Side-chain swaps in a minibinder against a YgiT-family protein

Our target is a putative bacterial zinc finger/helix-turn-helix protein of the YgiT family. Its site combines several strands, neighbouring loops and one face of a helix.

Here is the target: MSDSSNLCPICGEGNLHPEVRTNPLEYIGQTTELGLHFSLCDACGSEQADAAQTRVNKRLMIAFKKRVDGLLIGAEVRALREKLGLSQAEAAQVFGGGPVAFSKYESDDVAQTEAMDKLLRLAAELPSAFGLLCRRAGIERALAGEQWQQAESWLAEPRRPTEARSLRLVSSSTPSNDQQVRYRDAA

And here is the 68-residue starting binder: MEYYVEAWYSSRGYLVVSISDDDGDRAYLVLPSKPSEDGFTLDDFDSYEELLEFAKFFLEAIRRRRRR

Co-folded model of the target and the binder:
């Protein structure tokens, strides 16, 4: 990088020196200390933030506001999506928000709505809800609906494959003991 | 307290947003004039209100330091 890349864009004479300064932020009765990123010119004394510094500062503010509002912060949204086995594009198809929504939620560039946050949490906590959302979006997720698919295939009319590689290990169990217990207790 | 937000394009292709108050405190955002994959721009704010909220926080941090 040349020396001119550090030149103050305000005065044209000094050089910029990056700083981080802790500052309190209050939001809805809660306070935190944020490390504000900016640069100081050694000639004109101007305090300024470039695009990268502004992006970092905005992300810090949004993450704090998410915590106060009870929303998942970016890292938590990413962890939830990965636990569900979805790419960012697939998450947008399943949950909505548009093609770049999850990139923005996960970076804390944007706070997801309360409705979106509740939907994400519901899907993570209730596999049948996730399975329904995936089916409506046209996305197969065997882990989320594995038990339901096994029960449905057990009730459906069987299709016989022409190959001998049938998987039979799941259907060997029977839950007949409940009826025998009820019959004995009546005695 | 009143705040002034002014914006202009520099001759070198930056969008400069100046935030000032009645006490003479001033801070700047120096952003690319066009959106880019590597840069944060004014389009990255959802509204002027969001920009103003951020700008006030920045200026208050600067004022707090000077009063210490």

Every structure and outcome here is computed from predicted complexes, and nothing is measured.

The binder's third strand pairs with the backbone of target E47 and A49, while its helix presents F54, F57 and F58. This design is our first baseline, and swaps carry forward only when a trial comes out ahead.

We begin with R12M+Y28L+F40H, which comes out behind in the prediction. On the binder's strand, L28 keeps the backbone pairing but loses tyrosine's contact with target S46. In the loops, M12 settles against target P9, while H40 gives up target A51, T54 and R55. Lost aromatic surface may be the cost, though no swap is isolated.

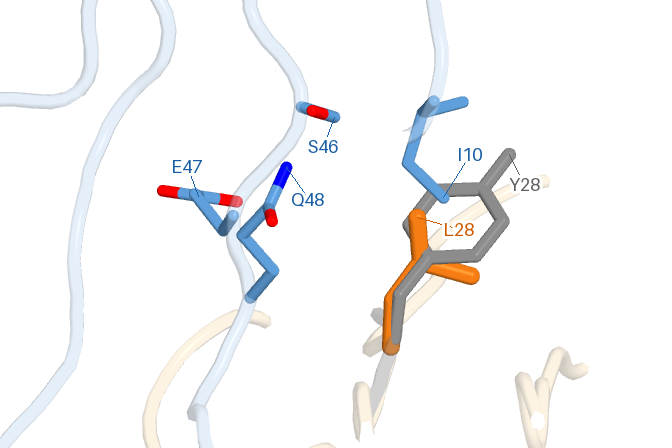
Y28L beside target I10, S46 and Q48, with the old binder overlaid on the new pose; the old side chain is gray, the new orange and the target blue. Each close-up shows one of several predicted models, with close polar atoms joined by dashes; the description keeps to bonds found in a majority of the models.

F58N, alone, also falls behind. From the binder's helix, phenylalanine lies against target L36, F38, Q48 and A49, whereas asparagine only grazes L36 and N57. A small polar amide seems a poor match for this largely greasy patch.

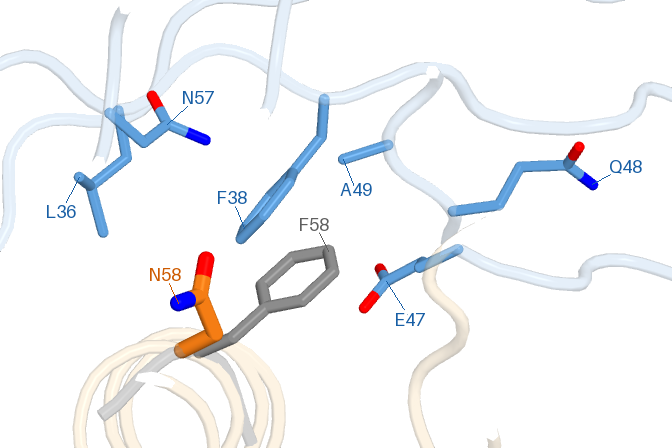
F58N among target L36, F38, Q48 and A49.

With F54G+F58V+R65E, the design lands far behind. No reliable pose emerges, so we reason from the old contacts. Binder F54 rests on target T54, N57 and M61, and binder R65 forms a salt bridge with target E47. Removing two rings, putting glycine in a helix and reversing a charge could all contribute.

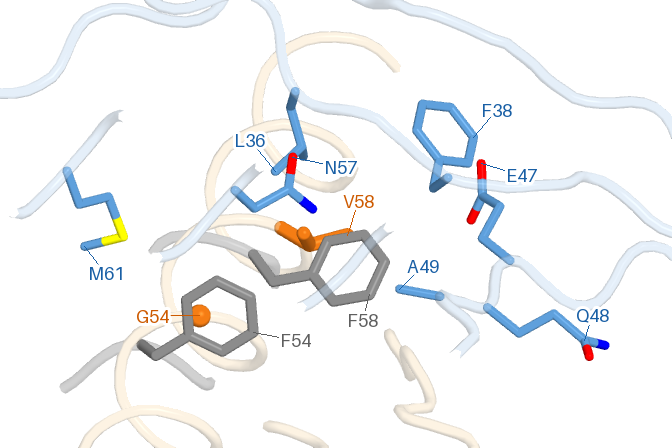
F58V and F54G overlaid on the earlier pose, near target L36, F38, N57 and M61.

The next trial, R12Q+I62V+R65Y, comes out ahead and becomes the baseline. Just past the binder's helix, R65 pairs with target E47 but sits close to the equally positive R21. Tyrosine instead hydrogen-bonds to R21 and leans on target N23 and F38, plausibly relieving repulsion. Binder V62 still meets target E47, and Q12 stays peripheral. The pose also shifts, so the credit belongs to the set.

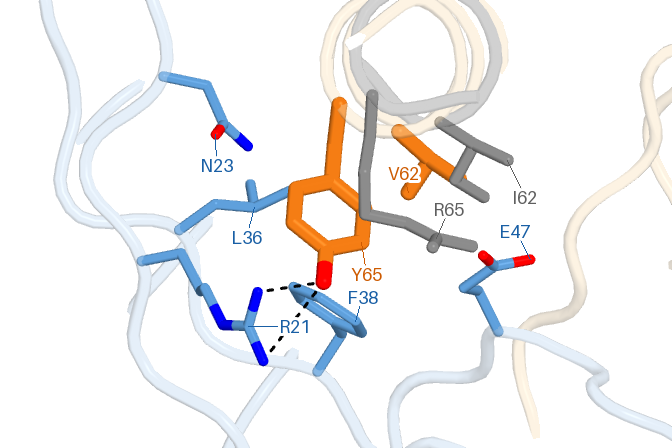
R65Y and I62V with target R21, N23, F38 and E47.

L29S+F57A+R68E drops far behind in the prediction, with no dependable pose. In the baseline, binder L29 hardly reaches the target and R68 touches target P24, but F57 spans target L25, L34 and M61. Alanine probably leaves that hydrophobic surface uncovered, although the other swaps may hurt too.

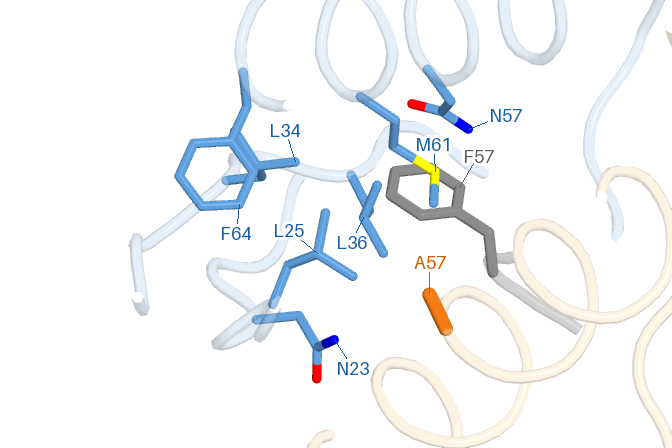
F57A facing target L25, L34 and M61.

For A27Y+A61N+V62K, the result is again far behind. Binder K62 gains a salt bridge with target E47, and Y27 only skims the surface. But position 61 trades target L36 for L25, and in the shifted pose binder F58 loses target F38 and Q48. The new charge pair apparently cannot repay the disturbed packing.

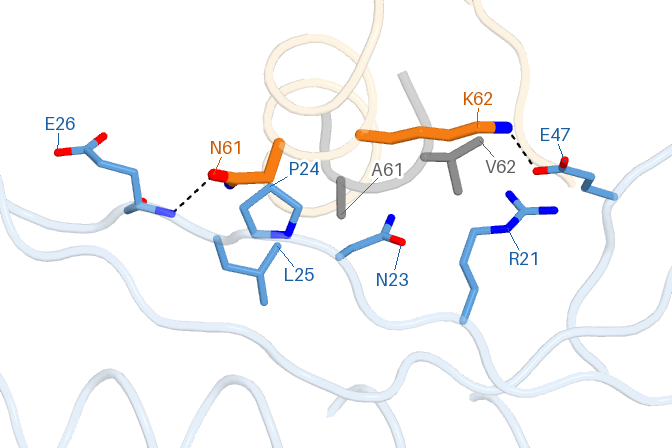
A61N and V62K near target L25 and E47, with the old binder overlaid on the new pose.

F58L by itself comes out far behind. Leucine retains target L36 and F38 but misses Q48 and A49. As the binder moves, its F54 loses target T54 and N57, and its Y65 loses the hydrogen bond to target R21. Taken with F58N, this suggests the position needs the ring's size and shape as well as hydrophobicity.

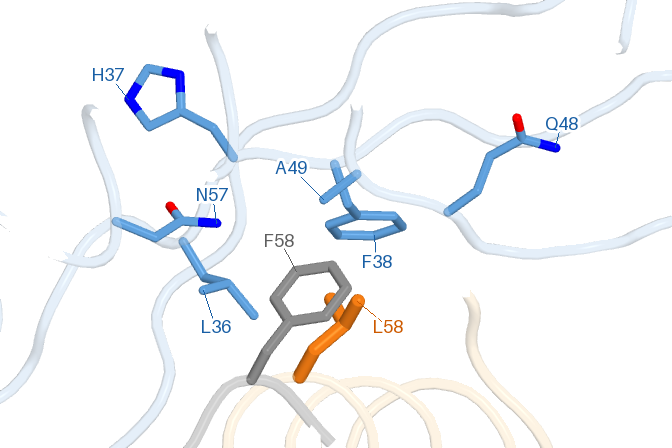
F58L beside target L36, F38, Q48 and A49.

The prediction also puts E53Y+E60R+R68K far behind. Binder Y53 lies more fully against target M61 and K65 than glutamate does, position 60 stays out of contact, and K68 lets go of target P24. These contacts hardly explain so large a drop, though added net positive charge may suit this lysine-bearing face poorly.

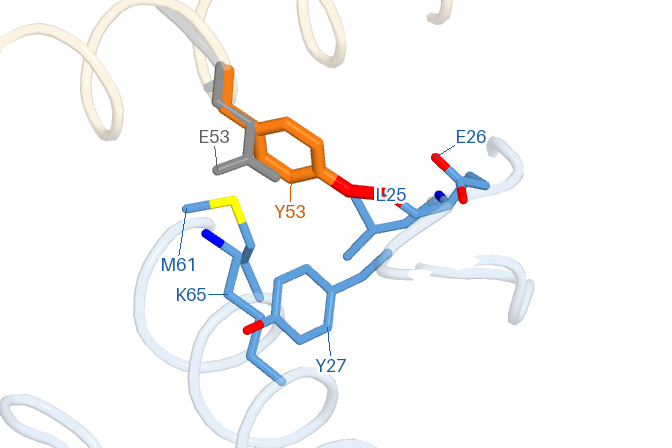
E53Y near target M61 and K65, with the old binder overlaid on the new pose.

F40Y comes out about level, so the baseline stands. This binder loop position touches the target in the starting design, but now neither ring makes lasting contact, presumably leaving the added hydroxyl little to do.

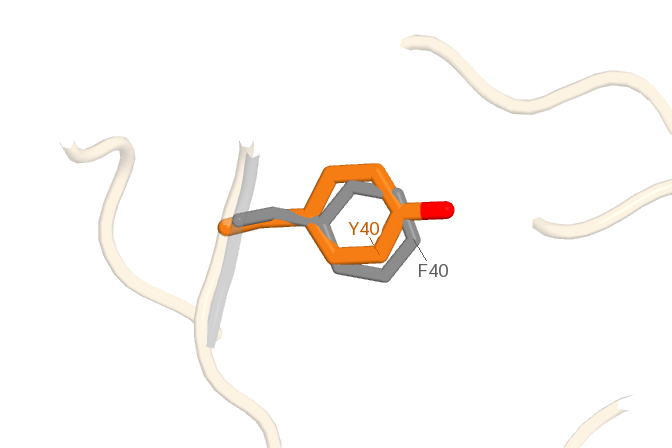
F40Y, with no target residue close enough to draw.

Next is K56F+F57L+Y65Q, which ends up far behind. Binder F56 finds target Y183, outside the main site. Meanwhile L57 loses target L34, and Q65 keeps only a contact with target R21, without the hydrogen bond. Binder F58 and A61 both leave target L36. Giving up two established rings probably outweighs adding a new one.

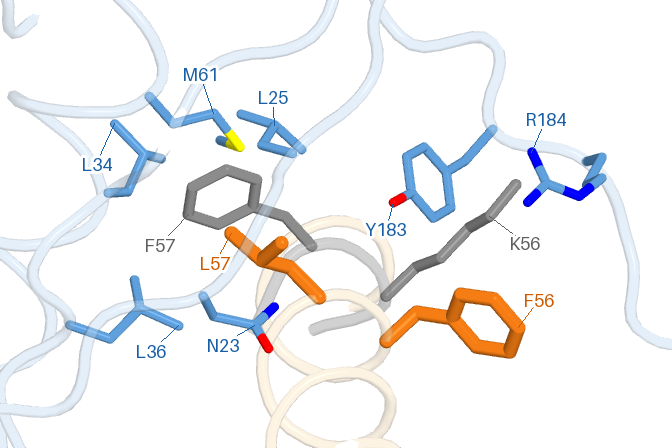
F57L and K56F with target L25, L34, M61 and Y183.

V62M moves ahead in the prediction and becomes the baseline. At the end of the binder's helix, valine touches only target E47. Methionine also reaches target L36 and F38, and its backbone hydrogen-bonds to target R21. Better coverage of the hydrophobic patch seems to compensate for what the shifted pose loses: binder F58's contacts with target F38 and Q48, and Y65's hydrogen bond.

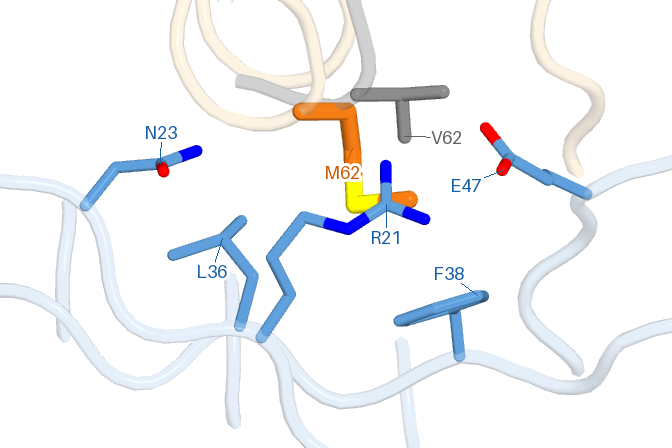
V62M among target R21, L36, F38 and E47.

W8Y roughly ties with the baseline and is not kept. On the binder's first strand, tryptophan has no consistent target contact and tyrosine merely brushes target I10, as we might expect at the edge of an interface.

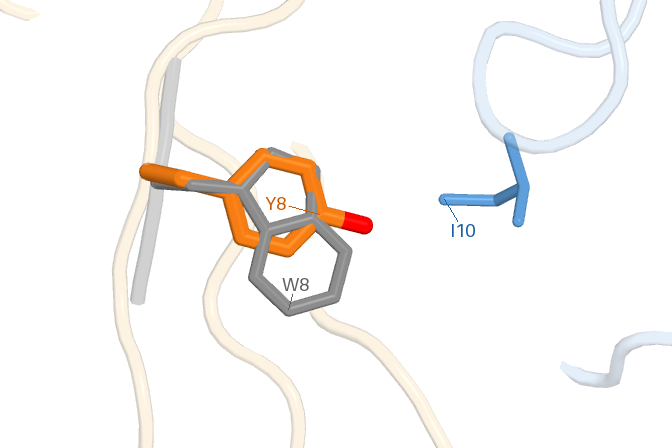
W8Y near target I10.

With V30L+A61S+Y65R, the prediction falls far behind. Binder L30 adds contact with target A49 and D50 and a backbone hydrogen bond to A51. S61 adds target L25, while R65 scarcely reaches target N23. The pose shifts and binder L31 loses target A51, but the contacts mostly grow and do not explain this outcome.

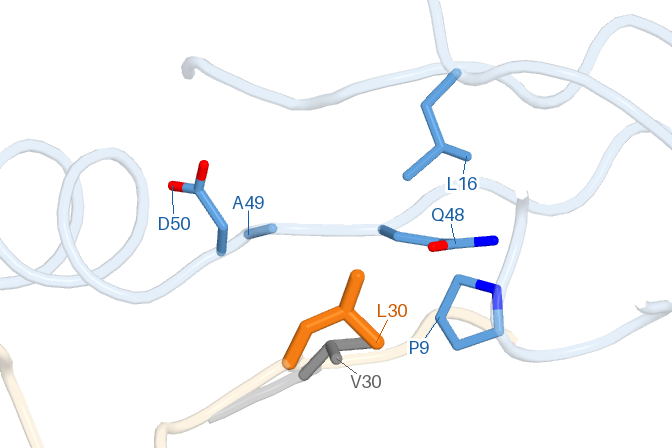
V30L beside target P9, Q48, A49 and D50.

E50D+M62I+Y65R comes out about even, leaving the baseline unchanged. The shorter binder D50 preserves the salt bridge with target K58. I62 loses target E47 but keeps L36, F38 and the backbone bond to R21, suggesting that methionine is not the only way to cover this patch. Neither residue at binder position 65 holds a contact here.

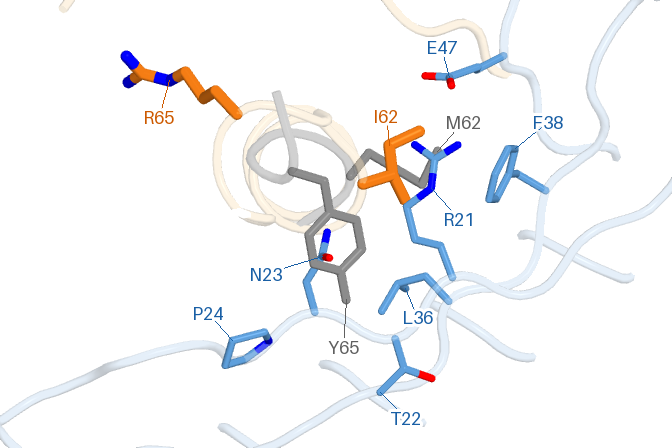
M62I and Y65R with target R21, L36, F38 and E47.

Y28F+F45Y+R63K comes out behind. Binder F28 keeps all of tyrosine's contacts, so suspicion falls on the loops, where Y45 loses target K58 and K63 loses a backbone hydrogen bond to target N23. In the altered pose, binder A61 also loses its bond to N23, and F54 leaves target T54 and N57. We cannot assign the loss to one swap.

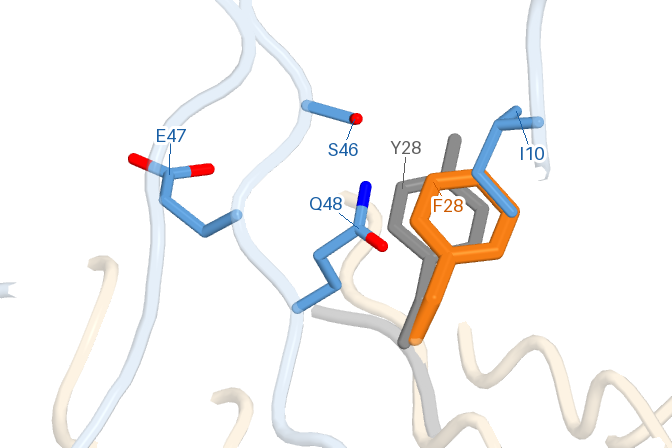
Y28F against target I10, S46, E47 and Q48.

The best design overall is therefore the one from the V62M trial. It carries R12Q+I62M+R65Y relative to the start and comes out far ahead of it in the prediction, with a confidently modelled interface.

Its sequence is: MEYYVEAWYSSQGYLVVSISDDDGDRAYLVLPSKPSEDGFTLDDFDSYEELLEFAKFFLEAMRRYRRR

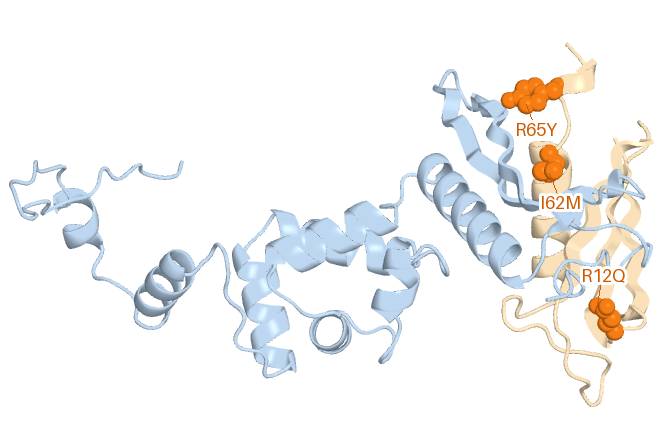
The whole final complex, with the target pale blue, the binder pale orange and side chains that differ from the start as orange spheres.

So what does this target want? The predictions favor a binder strand paired with target E47 and A49, with an aromatic at binder position 28 and valine retained at 30. They favor phenylalanines along the helix: F54 against the target's helix, F57 over target L25, L34 and M61, and, best established by single swaps, F58 against target L36 and A49. Binder position 62 does best with a hydrophobic side chain that reaches target L36 and F38, and either acid at 50 can pair with target K58. Tyrosine at 65 belongs to a favorable set but appears dispensable once the pose changes. For predicted binding, avoid shrinking the helix's rings or replacing them with polar groups, and be wary of new contacts that displace the existing packing.